# Designing a nanobody against Vibrio 5-hydroxyisourate hydrolase

The target is 5-hydroxyisourate hydrolase from Vibrio: MPTISCHVLDTAQGLPAPNIDVSLFVLGQQQPIATGITDIDGRVVLDTSNQSIESNTLQLRFYTADYCLAQYKSAFYPFVDVHFTVDPEQRYHIPLLLSPYAYSTYRGS

The starting nanobody, numbered sequentially rather than by an antibody scheme: QVQLVESGGGLVQPGGSLRLSCAASGFTFSRSDMYWVRQAPGKGPEWLSHMKPGSGAIKYTDSVKGRFTISRDNAKNTLYLQMNSLKPDDTAVYYCVALVFGDDPEFYWGQGTQVTVSS

Co-folded model of the target and the binder:
Amino acid sequence: MPTISCHVLDTAQGLPAPNIDVSLFVLGQQQPIATGITDIDGRVVLDTSNQSIESNTLQLRFYTADYCLAQYKSAFYPFVDVHFTVDPEQRYHIPLLLSPYAYSTYRGS
Amino acid sequence: QVQLVESGGGLVQPGGSLRLSCAASGFTFSRSDMYWVRQAPGKGPEWLSHMKPGSGAIKYTDSVKGRFTISRDNAKNTLYLQMNSLKPDDTAVYYCVALVFGDDPEFYWGQGTQVTVSS
């Protein structure tokens, strides 16, 4: 089972982005296989230990709407979806660098 | 290791000016978002200014817009804050902050430099 961690930073404010709901899906499934909420440092780990994953493609959904409304007064990105491929027993760290009208992500370690 | 070292703080009278410097090392300075943040006694941190890398956008909080100017010199790995028309409410510790990418992205803070505006 892959280990998935996330780190959300608000690059417009220079602060971590706490209290963002994050869901992990197997591509094509409507129910998440793991969920979490970013902590005060903008971090969350999606626990997949009780899941059987047959697909090699996962999707993260960062539910950014409430954060963006509170901090930017608008939610141009009400959520952000990130698709990535996985191998069994690998660790994946997925940062999200968020601002009002841009985001970026990359595979960390 | 990432290092940010602020300097140029001190005691200044209202209406005066100071120029703060932040010497950076241990990361690719020219590719980093840079920020100035201050913290007054008994208060939380207050974001002041943000400068994107390259010829990217510069933004200021309203309370310092028109009085403070952020700049950088990539050849010297140094960030600057020119502070003019200083007021007693500007009294705080001023921090240089960098967004550094790598295995995990993070905001790194310097140790800060004290600015005191008083007659």

All structures, and all verdicts on binding, are computed rather than measured.

1. Will the target be bound less tightly after Phe101Leu/Glu106Gly in the binder's CDR3? Yes, less tightly, by prediction. Leucine keeps phenylalanine's contacts with target Leu97 and Tyr106, but glycine gives up glutamate's salt bridge to target Arg43, and some packing is lost elsewhere. The missing charge is the likelier cause, though this pair cannot separate the two changes.

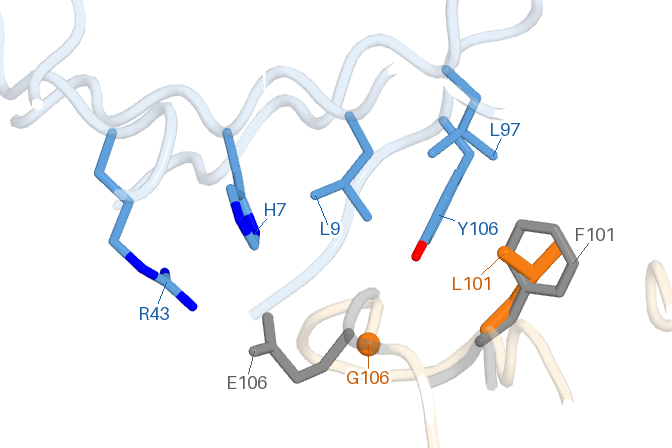
Phe101Leu/Glu106Gly near target Arg43, Leu97 and Tyr106, with old side chains gray, new ones orange and target residues blue. Only one of the repeated predictions is pictured each time, with dashes for its possible hydrogen bonds; only those that persist from model to model count as bonds in the text.

2. What does Leu99Phe, in CDR3, do to the strength of the complex? It is predicted to weaken it. Phenylalanine meets target Thr11 and Leu97 as leucine does, but binder Pro105 loses its packing against Leu97. The larger ring may crowd the loop.

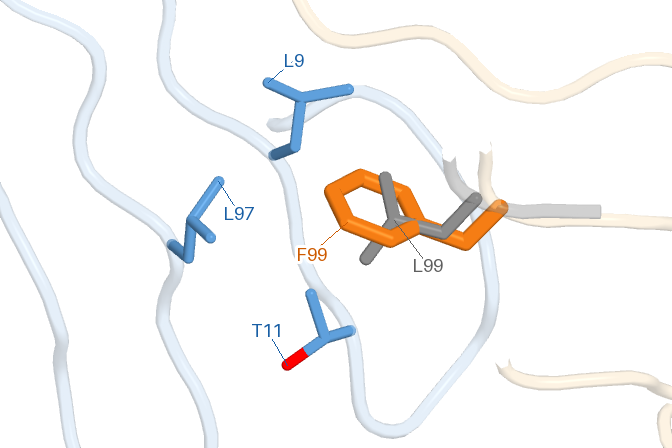
Leu99Phe beside target Leu9, Thr11 and Leu97.

3. Does Asp103Met/Asp104Gly, in CDR3, raise, lower or preserve binding? It lowers predicted binding sharply, and the model cannot place the binder reliably. In the working design, Asp103 hydrogen-bonds to target Ser109, while Asp104 hydrogen-bonds to target His7 and His93 and forms a salt bridge with Arg43. Neither new side chain can supply those bonds.

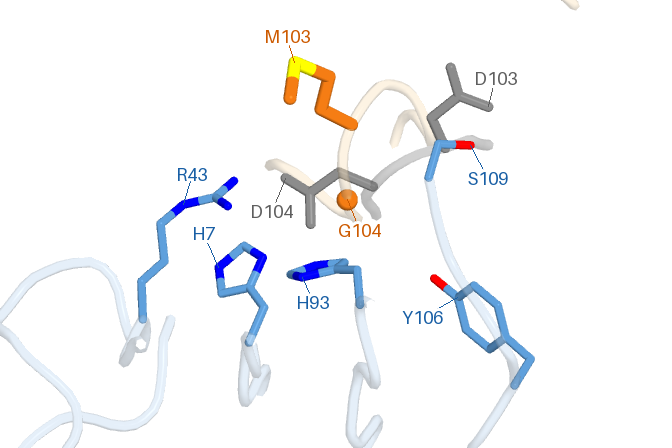
Asp103Met/Asp104Gly with target His7, Arg43, His93 and Ser109.

4. Does Asp104Asn cost us anything in binding? Yes, a great deal in the prediction, which again yields no dependable arrangement. Asparagine is almost the size of aspartate, but it is neutral and swaps an accepting oxygen for a donating nitrogen group. The target's His7, His93 and Arg43 therefore seem to need a carboxylate.

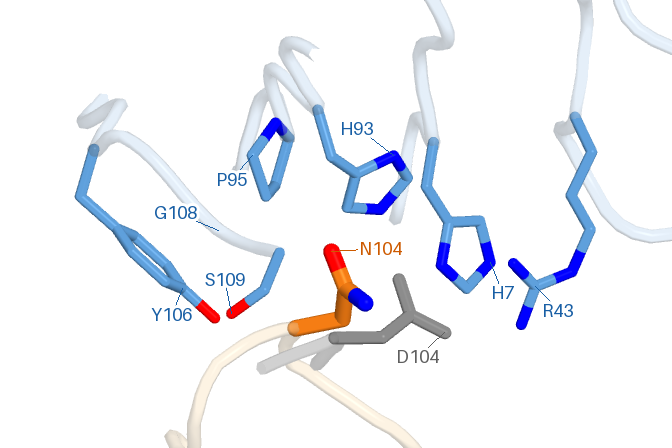
Asp104Asn, laid onto the earlier design's pose, among target His7, Arg43 and His93.

5. Would the Phe101Leu variant bind more weakly than the working design, or more strongly? More strongly, the model predicts, and it becomes the working design. Leucine still lies against target Leu97 and Tyr106. Binder Tyr35 gains packing on target Thr11 and framework Trp47 bonds to the backbone of target Ala12, while binder Leu99 and Pro105 lose some packing. The smaller side chain may let the binder settle differently. This also points to Glu106Gly as the liability in design 1.

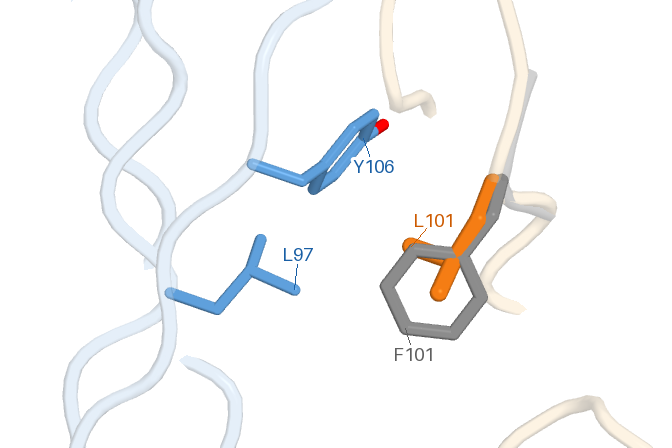
Phe101Leu against target Leu97 and Tyr106.

6. Is Lys52Glu/Phe107Ile likely to make the binder stickier? Yes, it is predicted to be stickier, and both changes join the working design. In CDR3, isoleucine takes over phenylalanine's packing on target Leu9, Gly14 and Leu15. In CDR2, neither residue at 52 holds a lasting contact. Binder His50 gains a bond to the target's Thr11 backbone, and binder Tyr35 and Leu99 add packing on target Gln13 and Leu9 respectively, although Leu101 eases off target Tyr106. Neither change can be credited alone.

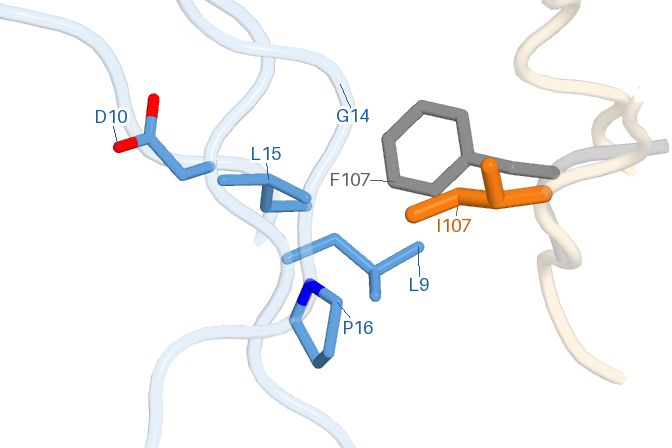
Phe107Ile beside target Leu9, Gly14 and Leu15.

7. Will the target be bound less tightly after Asp103Ser? No, about equally tightly in the model, so the working design keeps aspartate. Both residues rest against target Ser109 and make a backbone-to-backbone hydrogen bond with it, which needs no particular side chain.

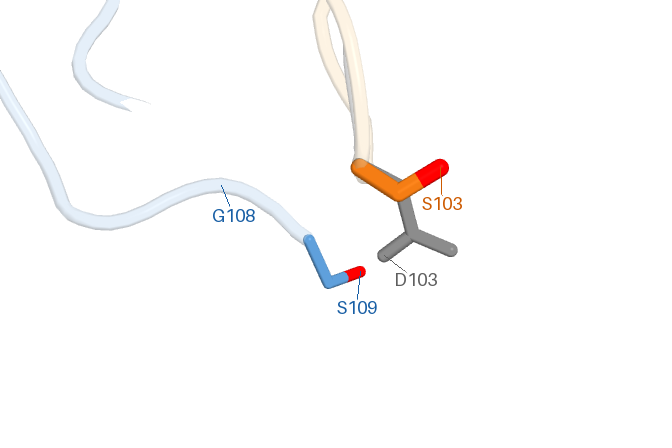
Asp103Ser next to target Gly108 and Ser109.

8. What does Leu99Ala do to the strength of the complex? It weakens the predicted complex. Leucine packs against target Leu9 and Thr11, whereas alanine keeps no consistent contact. Together with design 2, this suggests a space that a methyl group underfills and an aromatic ring fits poorly.

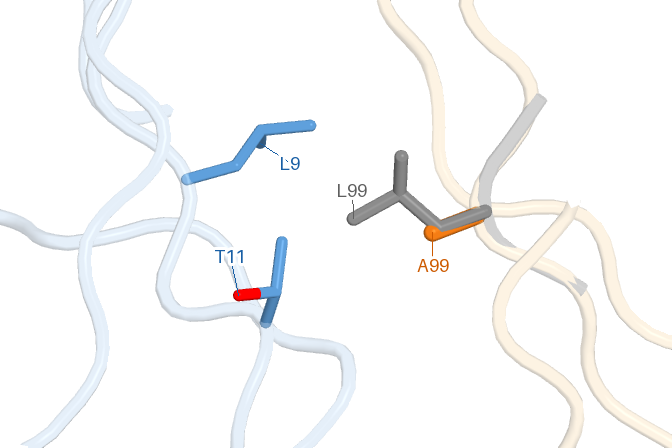
Leu99Ala facing target Leu9 and Thr11.

9. Does Asp103Asn raise, lower or preserve binding? It roughly preserves predicted binding and is not adopted. Asparagine keeps the backbone bond and packing with target Ser109 and adds another hydrogen bond to it, without evident benefit. The same substitution that is so costly at binder position 104 is tolerated one residue away.

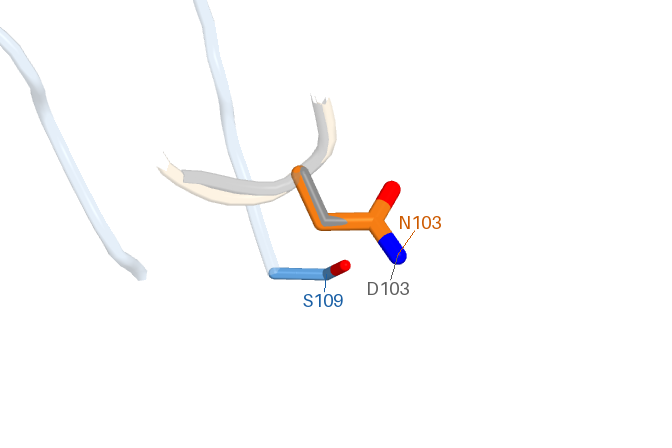
Asp103Asn beside target Ser109.

10. Does Asp33Leu/Asp104Gly cost us anything in binding? Yes, the predicted loss is large, and no trustworthy pose emerges. Asp33, in CDR1, only grazes target Thr11 in the working design. Removing the carboxylate at 104, with its bonds to target His7, His93 and Arg43, is probably enough to explain the result, so we learn little about position 33.

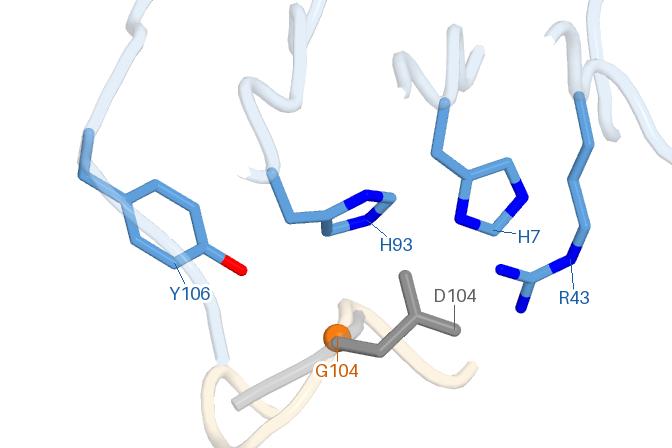
Asp104Gly with target His7, Arg43 and His93.

11. Would the Leu101Phe/Asp104Tyr variant bind more weakly than the working design, or more strongly? Far more weakly, by prediction, with the binder's placement left uncertain. Phenylalanine undoes the change from design 5, where leucine now only brushes target Leu97 and Tyr106. Earlier designs dock with Phe101, however, so suspicion falls on tyrosine, which is bulky and brings no charge to pair with target Arg43.

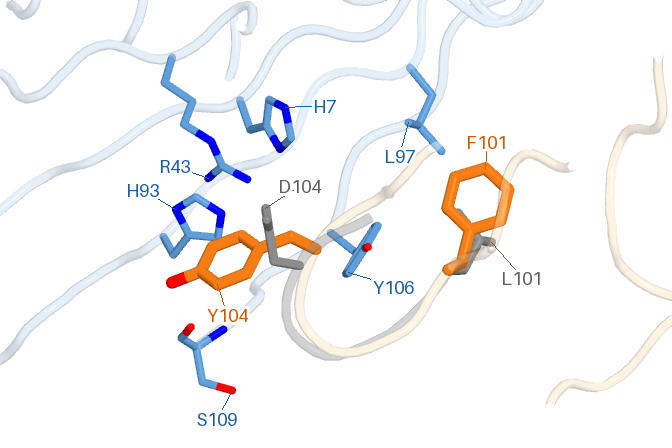
Leu101Phe/Asp104Tyr, laid onto the earlier design's pose, near target His7, Arg43, His93, Leu97 and Tyr106.

12. Is Leu99Val/Gly102Leu likely to make the binder stickier? No, it is predicted to be less sticky. Valine loses target Thr11 and scarcely reaches Leu9. Leucine at 102, in CDR3, keeps glycine's backbone bond to target Tyr106. Binder Leu101 regains packing on Tyr106, but Trp47 loses its bond to target Ala12. Shortening residue 99 fits the loss seen with alanine, though replacing the flexible glycine may also contribute.

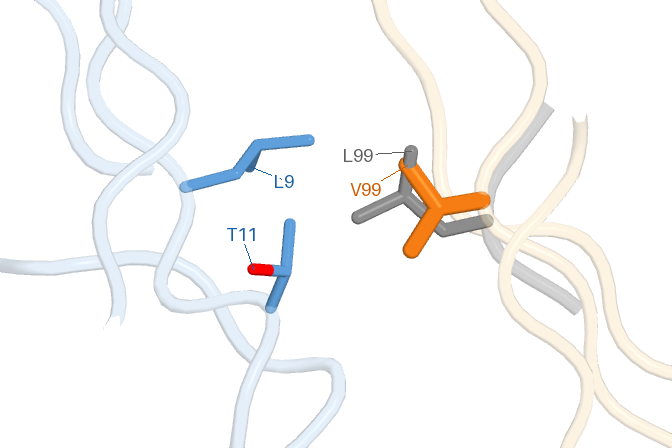
Leu99Val near target Leu9 and Thr11.

13. Will the target be bound less tightly after Leu99Phe/Leu101Ile? Yes, the model expects a looser hold. Phenylalanine adds target Leu97 to leucine's contacts with Leu9 and Thr11, and isoleucine packs more fully on target Leu97 and Tyr106. These gains do not explain the outcome, but it agrees with design 2, where Phe99 alone is unfavorable.

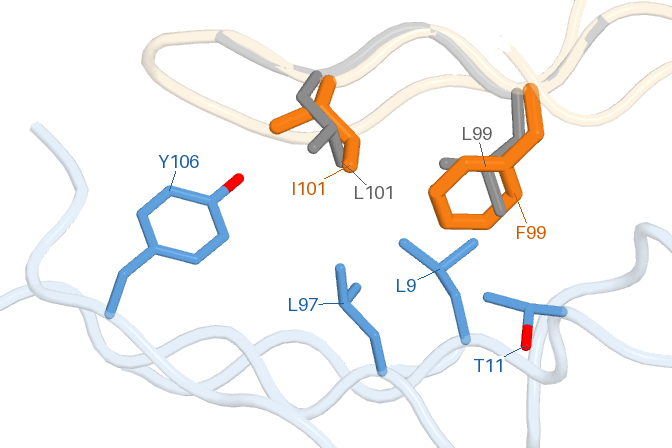
Leu99Phe/Leu101Ile against target Leu9, Thr11, Leu97 and Tyr106.

14. What does Tyr35Arg/Asp103Gly do to the strength of the complex? It weakens it greatly in the prediction. Arginine, in CDR1, keeps tyrosine's bond to the target's Thr11 backbone but not its packing on Thr11, Gln13 and Gly14. Binder Trp47 and His50 also lose their hold on that loop, while binder Trp109 gains a bond to the target's Gly14 backbone. Glycine retains only the backbone bond to target Ser109. Since position 103 tolerates other changes, the lost ring is the likelier cause.

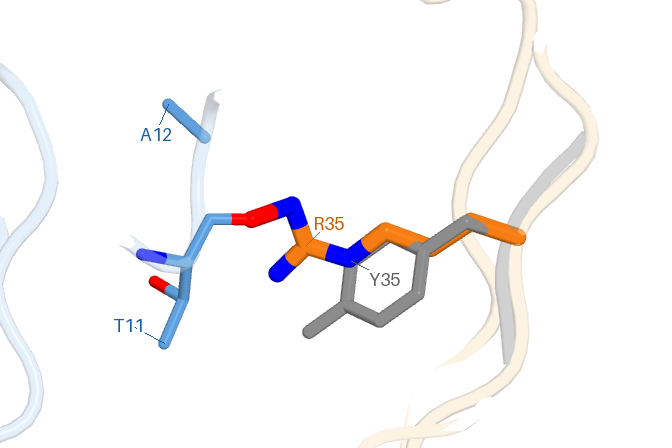
Tyr35Arg near target Thr11 and Ala12, with the old binder laid onto the new pose.

15. Does Tyr35Asn/Gly102Ser raise, lower or preserve binding? It lowers predicted binding steeply. Asparagine loses the bond to the target's Thr11 backbone and only skims Thr11 through Gly14, while serine keeps the backbone bond to target Tyr106. New packing by binder His50 on target Ala12 and by Leu99 on target Leu97 does not compensate. The missing tyrosine is again the main suspect, though it is not changed alone.

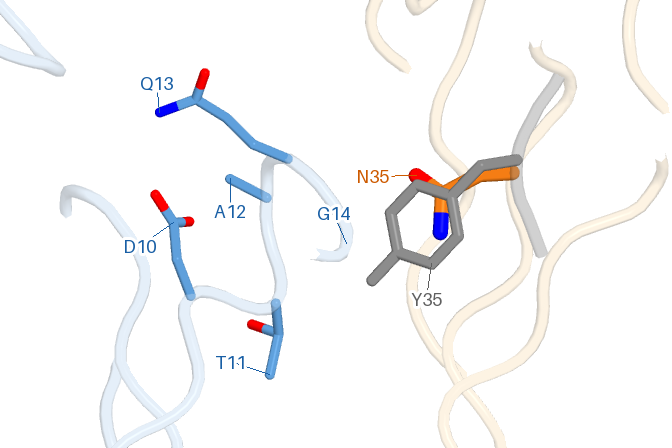
Tyr35Asn alongside target Thr11, Ala12, Gln13 and Gly14.

16. Does His50Gln, in CDR2, cost us anything in binding? No, predicted binding holds about level, and the working design keeps histidine. Glutamine makes the same hydrogen bond to the target's Thr11 backbone, suggesting that a donor of similar reach is enough.

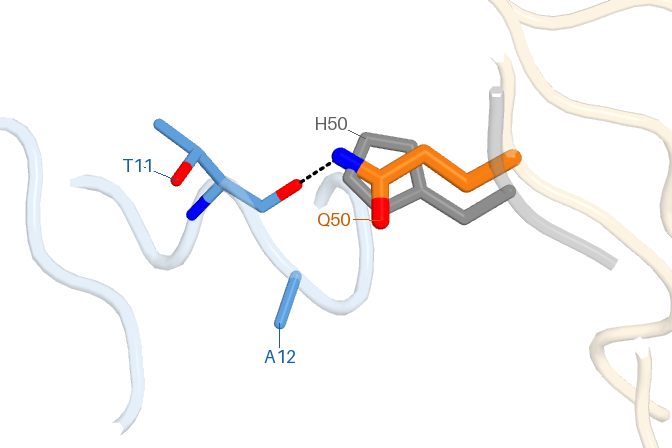
His50Gln beside target Thr11 and Ala12.

The best overall is design 6, which carries Lys52Glu/Phe101Leu/Phe107Ile. It is predicted to bind far better than the starting nanobody, with a confidently modelled interface.

Its sequence is: QVQLVESGGGLVQPGGSLRLSCAASGFTFSRSDMYWVRQAPGKGPEWLSHMEPGSGAIKYTDSVKGRFTISRDNAKNTLYLQMNSLKPDDTAVYYCVALVLGDDPEIYWGQGTQVTVSS

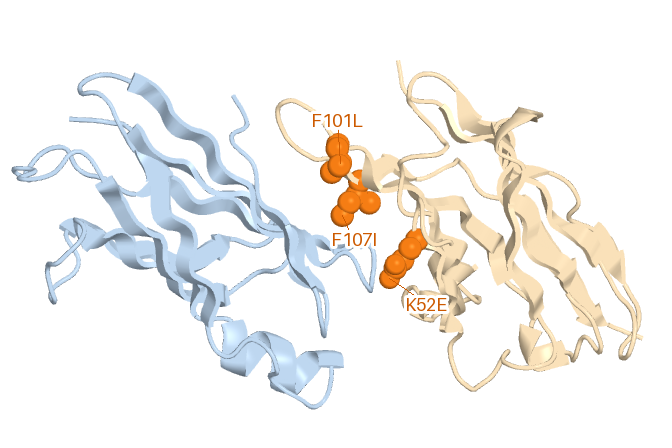
The whole final complex, with the target pale blue, the binder pale orange and the side chains that differ from the start as orange spheres.

Above all, the predictions favor aspartate at binder position 104, facing target His7, His93 and Arg43. Every design that replaces it fares far worse, even with asparagine. Binder Glu106 also pairs with Arg43 and appears worth keeping.

Against the target's nonpolar patch, the predictions favor medium-sized aliphatic side chains. Leucine suits binder position 99, against target Leu9 and Thr11, and designs with smaller or aromatic residues there lose ground. Leucine beats phenylalanine at 101. Isoleucine at 107 covers target Leu9, Gly14 and Leu15, though its benefit cannot be separated from that of Glu52. Binder Pro105, never varied, packs on target Leu9, Pro95 and Leu97.

Along the target's Thr11 to Gly14 stretch, they favor binder Tyr35, which both packs and hydrogen-bonds, supported by Trp47 and by histidine or glutamine at 50. Binder positions 102 and 103 bond through their backbones. Aspartate, serine and asparagine all serve at 103, while glycine remains the cautious choice at 102. The changes to avoid are those that remove either acid facing target Arg43, resize binder Leu99 or give up the ring of binder Tyr35.